A tyrosine on one strand of the target, U2 small nuclear ribonucleoprotein A' from Mycosarcoma maydis, lay beneath a cluster of bulky side chains from a 72-residue helical minibinder.

Target: MKLTPELLSRSSSSINTLRDRELDLRGLKIPAIENLGVTRDQNDAIDLTDNDIRYLGNFPLLQQLKTLQLANNLISRIDPRIGHSLPALHSLNLTNNCISDLSELVHLSKCRRLEYLCLMGTPASREAQYREFVIWKLPQVRVLDYQRIKDKERARAKDLMETEDGRPTALAANILKKLGASAMDVDVDVMVGKQKTFEPGRLNGSSRRLLTAEERKAIEDAIESSESLEEIRKLEEQLKMGHTFV

Starting binder: MNLRELEEYYRELQEELREKKKEYRRLRREGGEENEEEMREVEEIMNSLFRLIWLVHMRIFMAREEIKARRQ

The binder's second helix crossed this residue, target Tyr116, while its first helix met the target's acidic, largely helical stretch from Glu220 to Glu237. All structures and binding changes here were computed, not observed. Each round mutated the parent, the best design so far. Residues are the binder's unless assigned to the target.

## Round 1

For the R28N/F50I/M58Y variant, predicted binding strength shrank. Asn28 lacked arginine's salt bridge to target Glu237, Ile50 kept the same neighbours, and Tyr58 added a hydrogen bond to target His90. The lost bridge may have outweighed that gain.

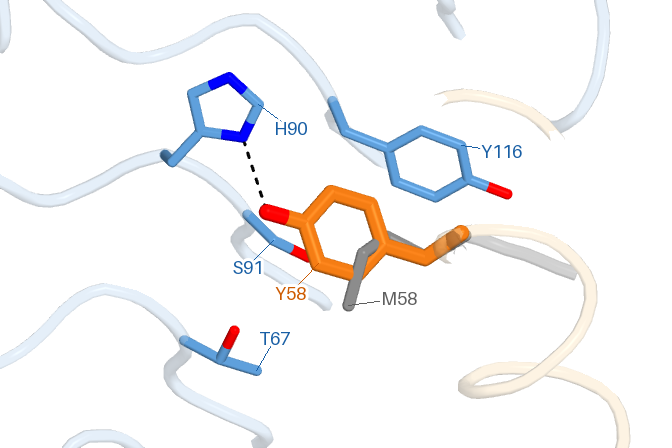
M58Y near target His90, Ser91 and Tyr116, with the old side chain gray, the new orange and target residues blue. The close-ups each come from a single predicted structure, whose polar contacts are dashed; the description keeps to bonds found in a majority of the models.

## Round 2

In the H57L/M58S/F61Y variant, modelled recognition of the target was poorer. All three original side chains had rested against target Tyr116, and leucine could not replace His57's hydrogen bond to it. No reliable pose emerged, leaving the cause open.

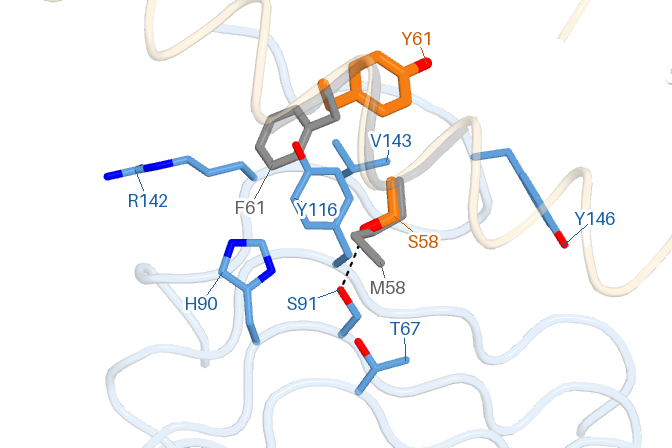
F61Y and M58S near target His90, Tyr116 and Arg142.

## Round 3

R28H/N47M/R51Q probably made a looser binder than the parent, by prediction. Met47 settled against target Asp50 and Leu229, but His28 and Gln51 offered hydrogen bonds where arginines had formed salt bridges with target Glu237, Glu22 and Asp47. These acidic patches may prefer positive partners.

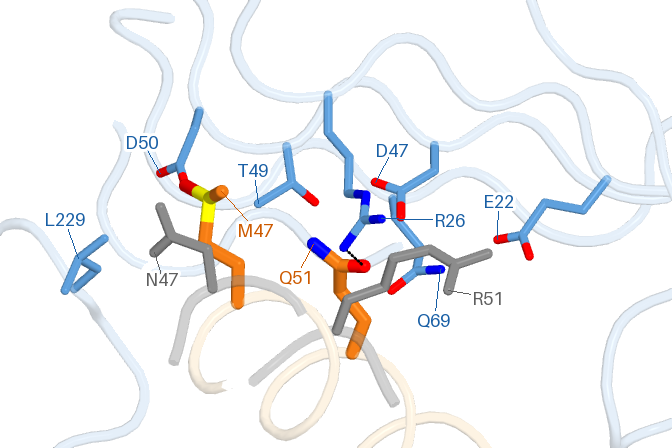
R51Q and N47M near target Glu22, Arg26, Asp47 and Leu229.

## Round 4

For the Q14H/E43Y/M58S variant, computed binding probably weakened. His14 found no stable partner, Tyr43 replaced the salt bridge to target Arg233 with a hydrogen bond and packing, and Ser58 touched only target Tyr116. Their effects could not be separated.

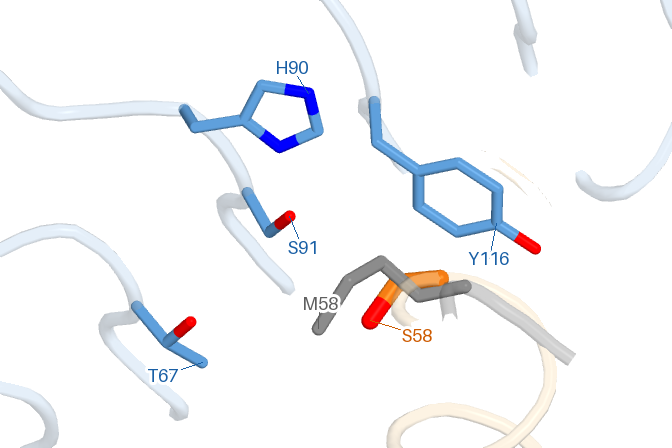
M58S near target His90, Ser91 and Tyr116.

## Round 5

In the Y9L/E16L/W54F variant, predicted recognition was essentially intact. Neither leucine engaged the target, while Phe54 occupied tryptophan's place among target Gln69, Asn93, Tyr116 and Tyr146. A smaller aromatic ring apparently sufficed, but the starting design remained the parent.

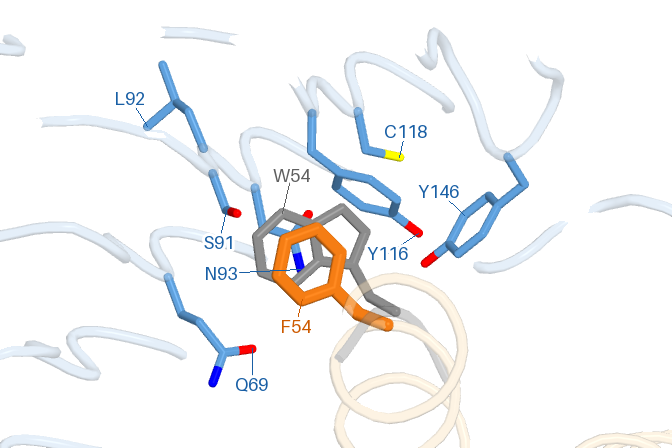
W54F near target Gln69, Tyr116 and Tyr146.

## Round 6

Q14R/R18K/W54F was predicted to make a tighter binder. Arg14 formed a salt bridge with target Glu227, which glutamine had only grazed. Lys18 stayed peripheral, and Phe54 still met target Tyr116. Since W54F had appeared in a neutral variant, the bridge seemed the likeliest contributor. All three mutations were carried forward.

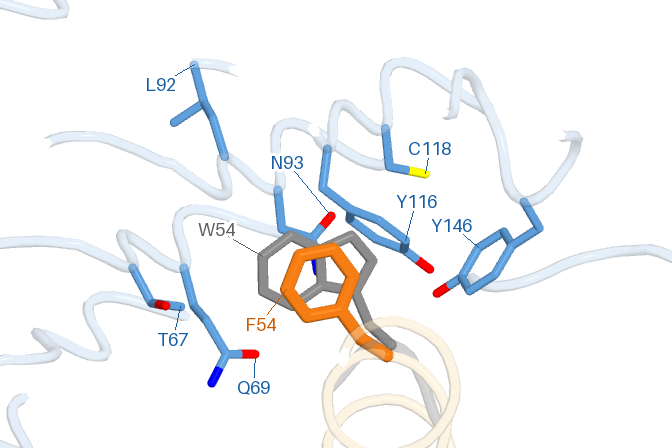
W54F near target Gln69, Asn93 and Tyr116.

## Round 7

For the R25H/H57I/R59I variant, expected binding strength fell sharply. In the parent, Arg25 had bridged target Glu220 and Glu236, His57 had hydrogen-bonded to target Tyr116, and Arg59 had leaned on target Leu18. The variant could not be placed reliably, so no single loss could be blamed.

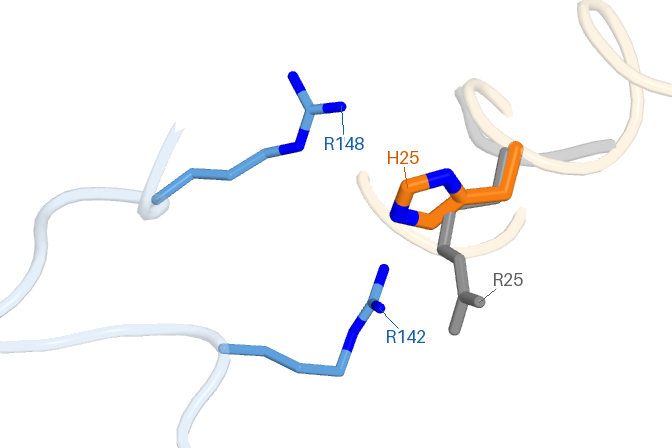
R25H near target Arg142 and Arg148, with the old binder overlaid on the new pose.

## Round 8

In the Y24I/E43Q/N47F variant, modelled recognition was far poorer. Ile24 lost tyrosine's packing against target Leu229 and Ile232, and Gln43 lost the salt bridge to target Arg233. Phe47 reached target Asp50 and Asn72, apparently too little compensation for loosening the hold on the target helix.

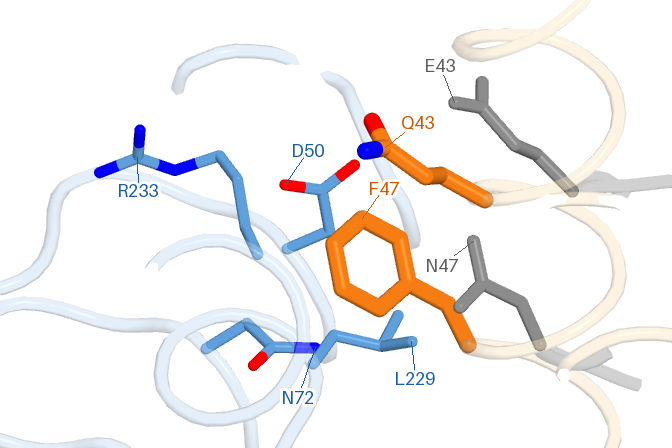
N47F and E43Q near target Asp50, Asn72, Leu229 and Arg233.

## Round 9

K21R/H57V/F61I gave a much looser binder in the prediction. Lys21 had hydrogen-bonded to the target backbone, while the His57 and Phe61 rings had covered target Tyr116. Branched aliphatic replacements may have fitted poorly, though the new pose was too uncertain to tell.

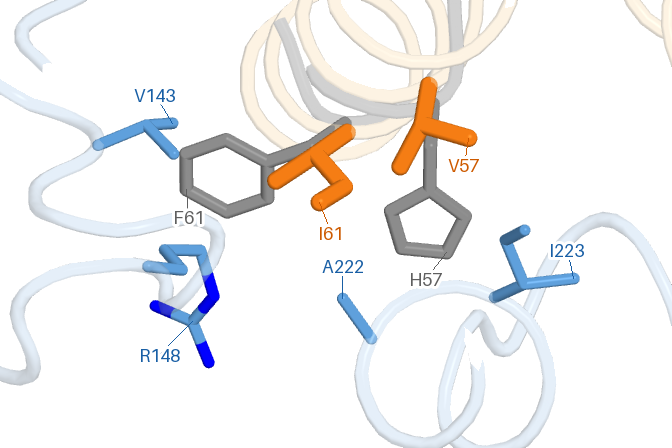
F61I and H57V near target Val143 and Arg148, with the old binder overlaid on the new pose.

## Round 10

For the I60V/M62Q/R64E variant, predicted binding strength grew. Position 60 stayed outside the interface, and Gln62 eased away from target His90. Glu64, replacing an unpaired arginine, formed a salt bridge with target Arg148, which Phe61 now also touched. Charge complementarity plausibly helped, and all three mutations entered the parent.

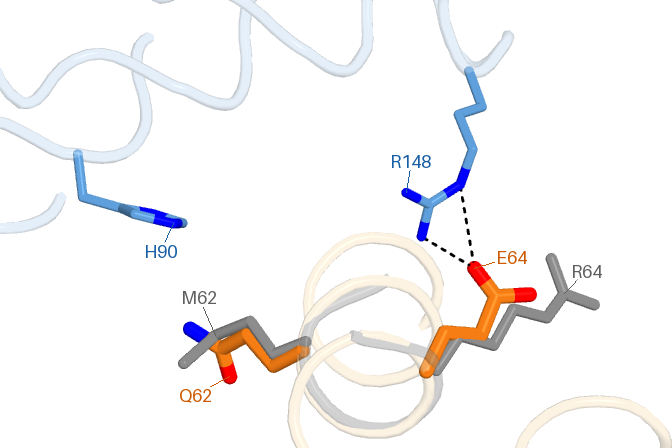
M62Q and R64E near target His90 and Arg148.

## Round 11

In the R14Y/E43D/F54G variant, computed recognition was much poorer. The mutations removed the charge facing target Glu227, shortened the acid facing target Arg233, and deleted the ring beside target Tyr116. Glycine can also destabilize helices, but without a dependable pose these explanations remained tentative.

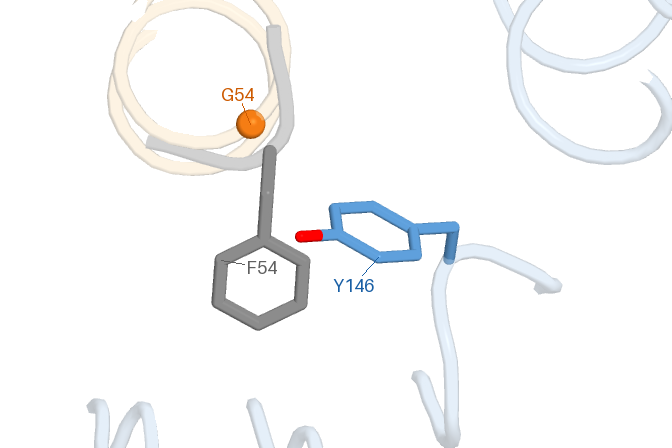
F54G near target Tyr146, with the old binder overlaid on the new pose.

## Round 12

E65K was expected to loosen binding. Glu65 had paired with target Arg142 and Arg148, whereas lysine turned to target Glu115. That new bridge apparently did not offset putting a positive charge beside the arginines.

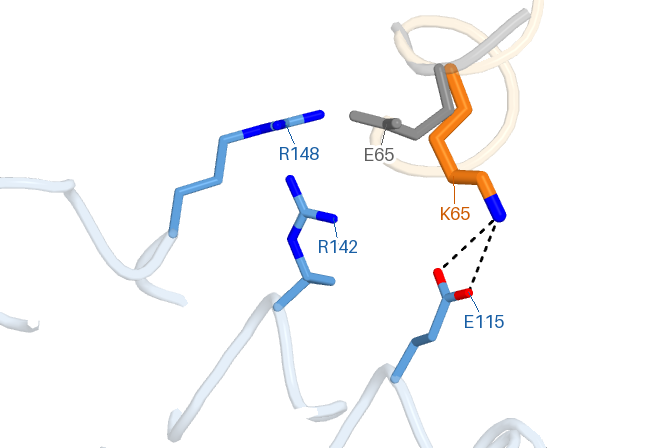
E65K near target Glu115, Arg142 and Arg148.

## Round 13

For the R14K/K21R/E64K variant, modelled binding strength dropped steeply. Lys14 and Lys64 lost the bridges to target Glu227 and Arg148, respectively. Lys21 had bonded to the backbone of target Ile223, Glu224 and Ser226, but Arg21 kept only the last. At positions 14 and 21, conserving charge did not conserve contacts.

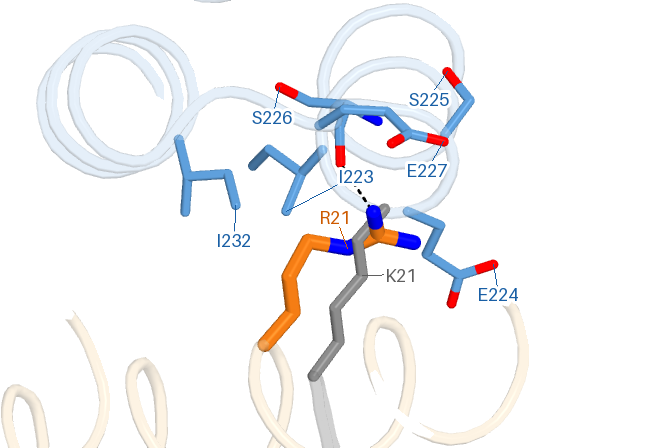
K21R near target Ile223, Glu224, Ser226 and Ile232.

## Round 14

In the F54S variant, predicted recognition was far poorer. Serine hydrogen-bonded to target Asn93 and still touched target Tyr146, but lost target Gln69, Leu92 and Tyr116. This lone mutation suggested that a small polar group could not replace the ring's broad packing.

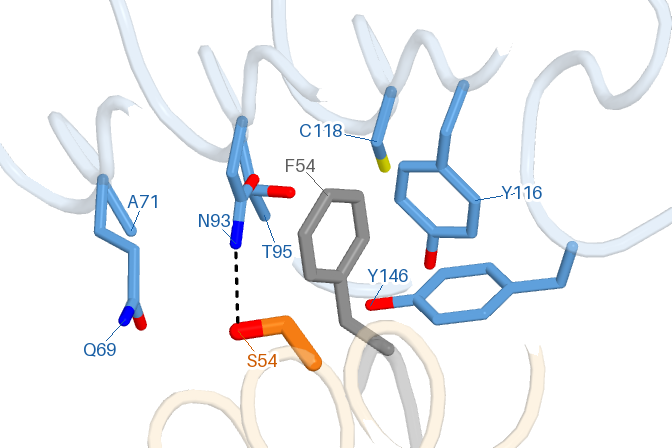
F54S near target Gln69, Asn93, Tyr116 and Tyr146.

## Round 15

M58S made a tighter binder by prediction and was carried forward. Serine gave up methionine's contact with target His90 but hydrogen-bonded to target Ser91 and stayed against target Tyr116. A short hydroxyl seemed to suit this polar spot, so the setbacks in rounds 2 and 4 probably reflected companion mutations or the earlier parent.

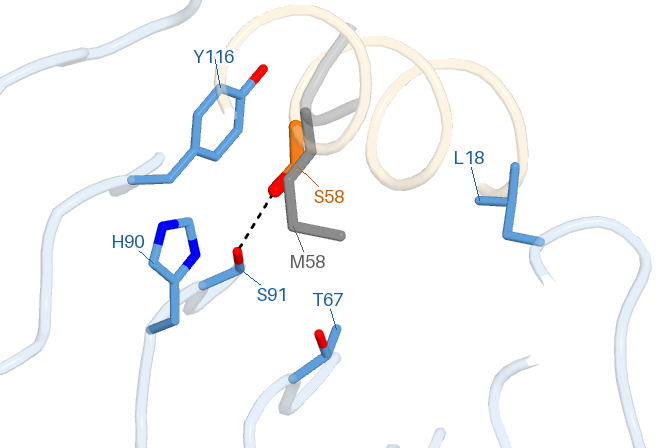
M58S near target His90, Ser91 and Tyr116.

## Round 16

For the K68Q variant, computed binding strength persisted. Glutamine removed a positive charge near target Arg148 and found no lasting partner. That repulsion apparently cost little, and the parent kept Lys68.

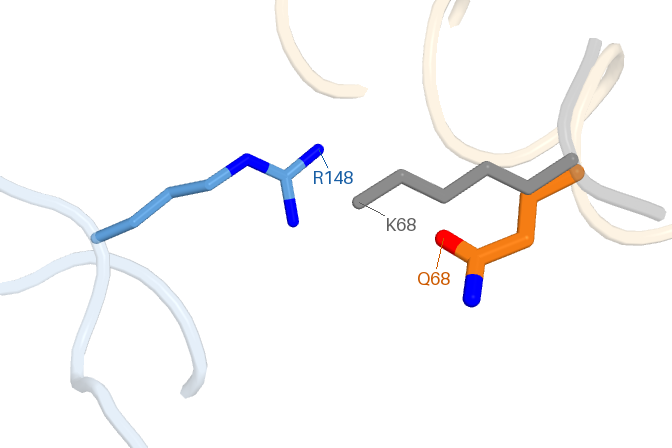
K68Q near target Arg148.

## Round 17

In the I53W/L55H/Q62Y variant, expected recognition was much poorer. The original residues had lain against target Tyr146, Gln69 and His90, respectively. Rings may have crowded these positions, although no trustworthy pose was available to check.

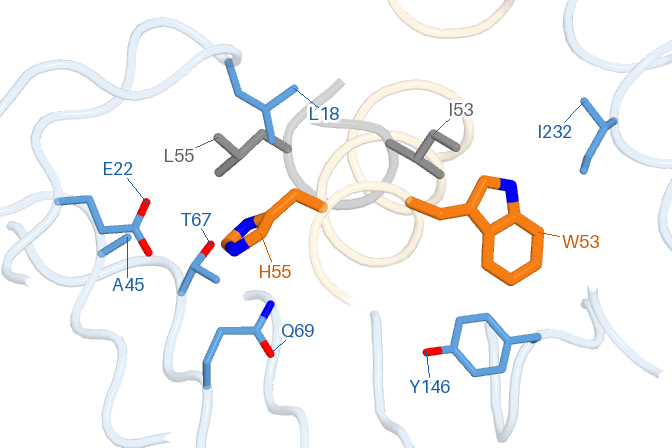
L55H and I53W near target Leu18, Gln69 and Tyr146.

## Round 18

R28K/Q62E/K68A was predicted to bind more loosely than the parent. Lys28 lost the bridge to target Glu237, Glu62 gained a hydrogen bond to target His90, and Ala68 made no stable contact. Ser58's bond to target Ser91 also disappeared, and either loss could have contributed.

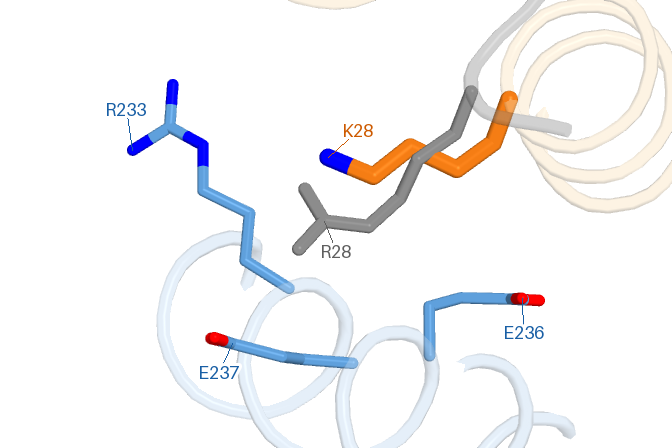
R28K near target Arg233, Glu236 and Glu237.

## The resulting design

The best design came from round 15 and carried Q14R, R18K, W54F, M58S, I60V, M62Q and R64E. It was predicted to bind far better than the start, with a confidently modelled interface.

Final binder: MNLRELEEYYRELREELKEKKKEYRRLRREGGEENEEEMREVEEIMNSLFRLIFLVHSRVFQAEEEIKARRQ

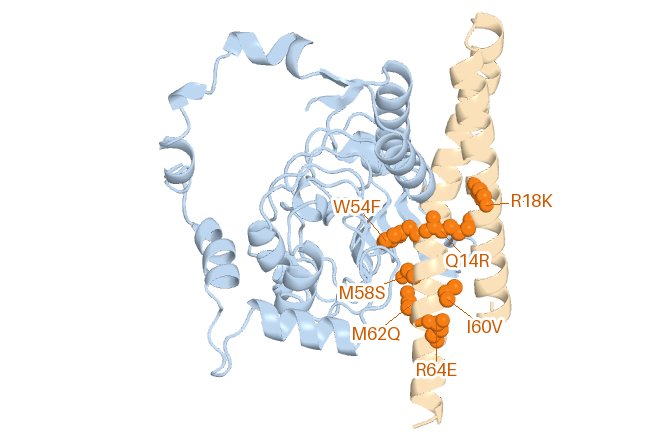
The final complex, with the target pale blue, the binder pale orange and side chains changed from the start as orange spheres.

On the second helix, the predictions favored an aromatic ring at 54 against target Tyr116 and Tyr146, a small hydrogen-bonding residue at 58 beside target Ser91, and an acid at 65 facing target Arg142 and Arg148. Single mutations supported each. Combined mutations pointed less directly to an acid at 64 and to keeping His57 and Phe61 over target Tyr116.

Along the target's acidic helical stretch, the favored designs had arginines at 14, 25 and 28 for salt bridges and lysine at 21 for backbone hydrogen bonds. Tyr24 covered target Leu229 and Ile232, while Glu43 paired with target Arg233. These preferences also rested on combined mutations.

The predictions argued against a tiny side chain at 54 or a positive charge at 65 and, more tentatively, against neutralizing Arg51, adding rings together at 53, 55 and 62, or treating lysine and arginine as interchangeable at 14, 21 and 28.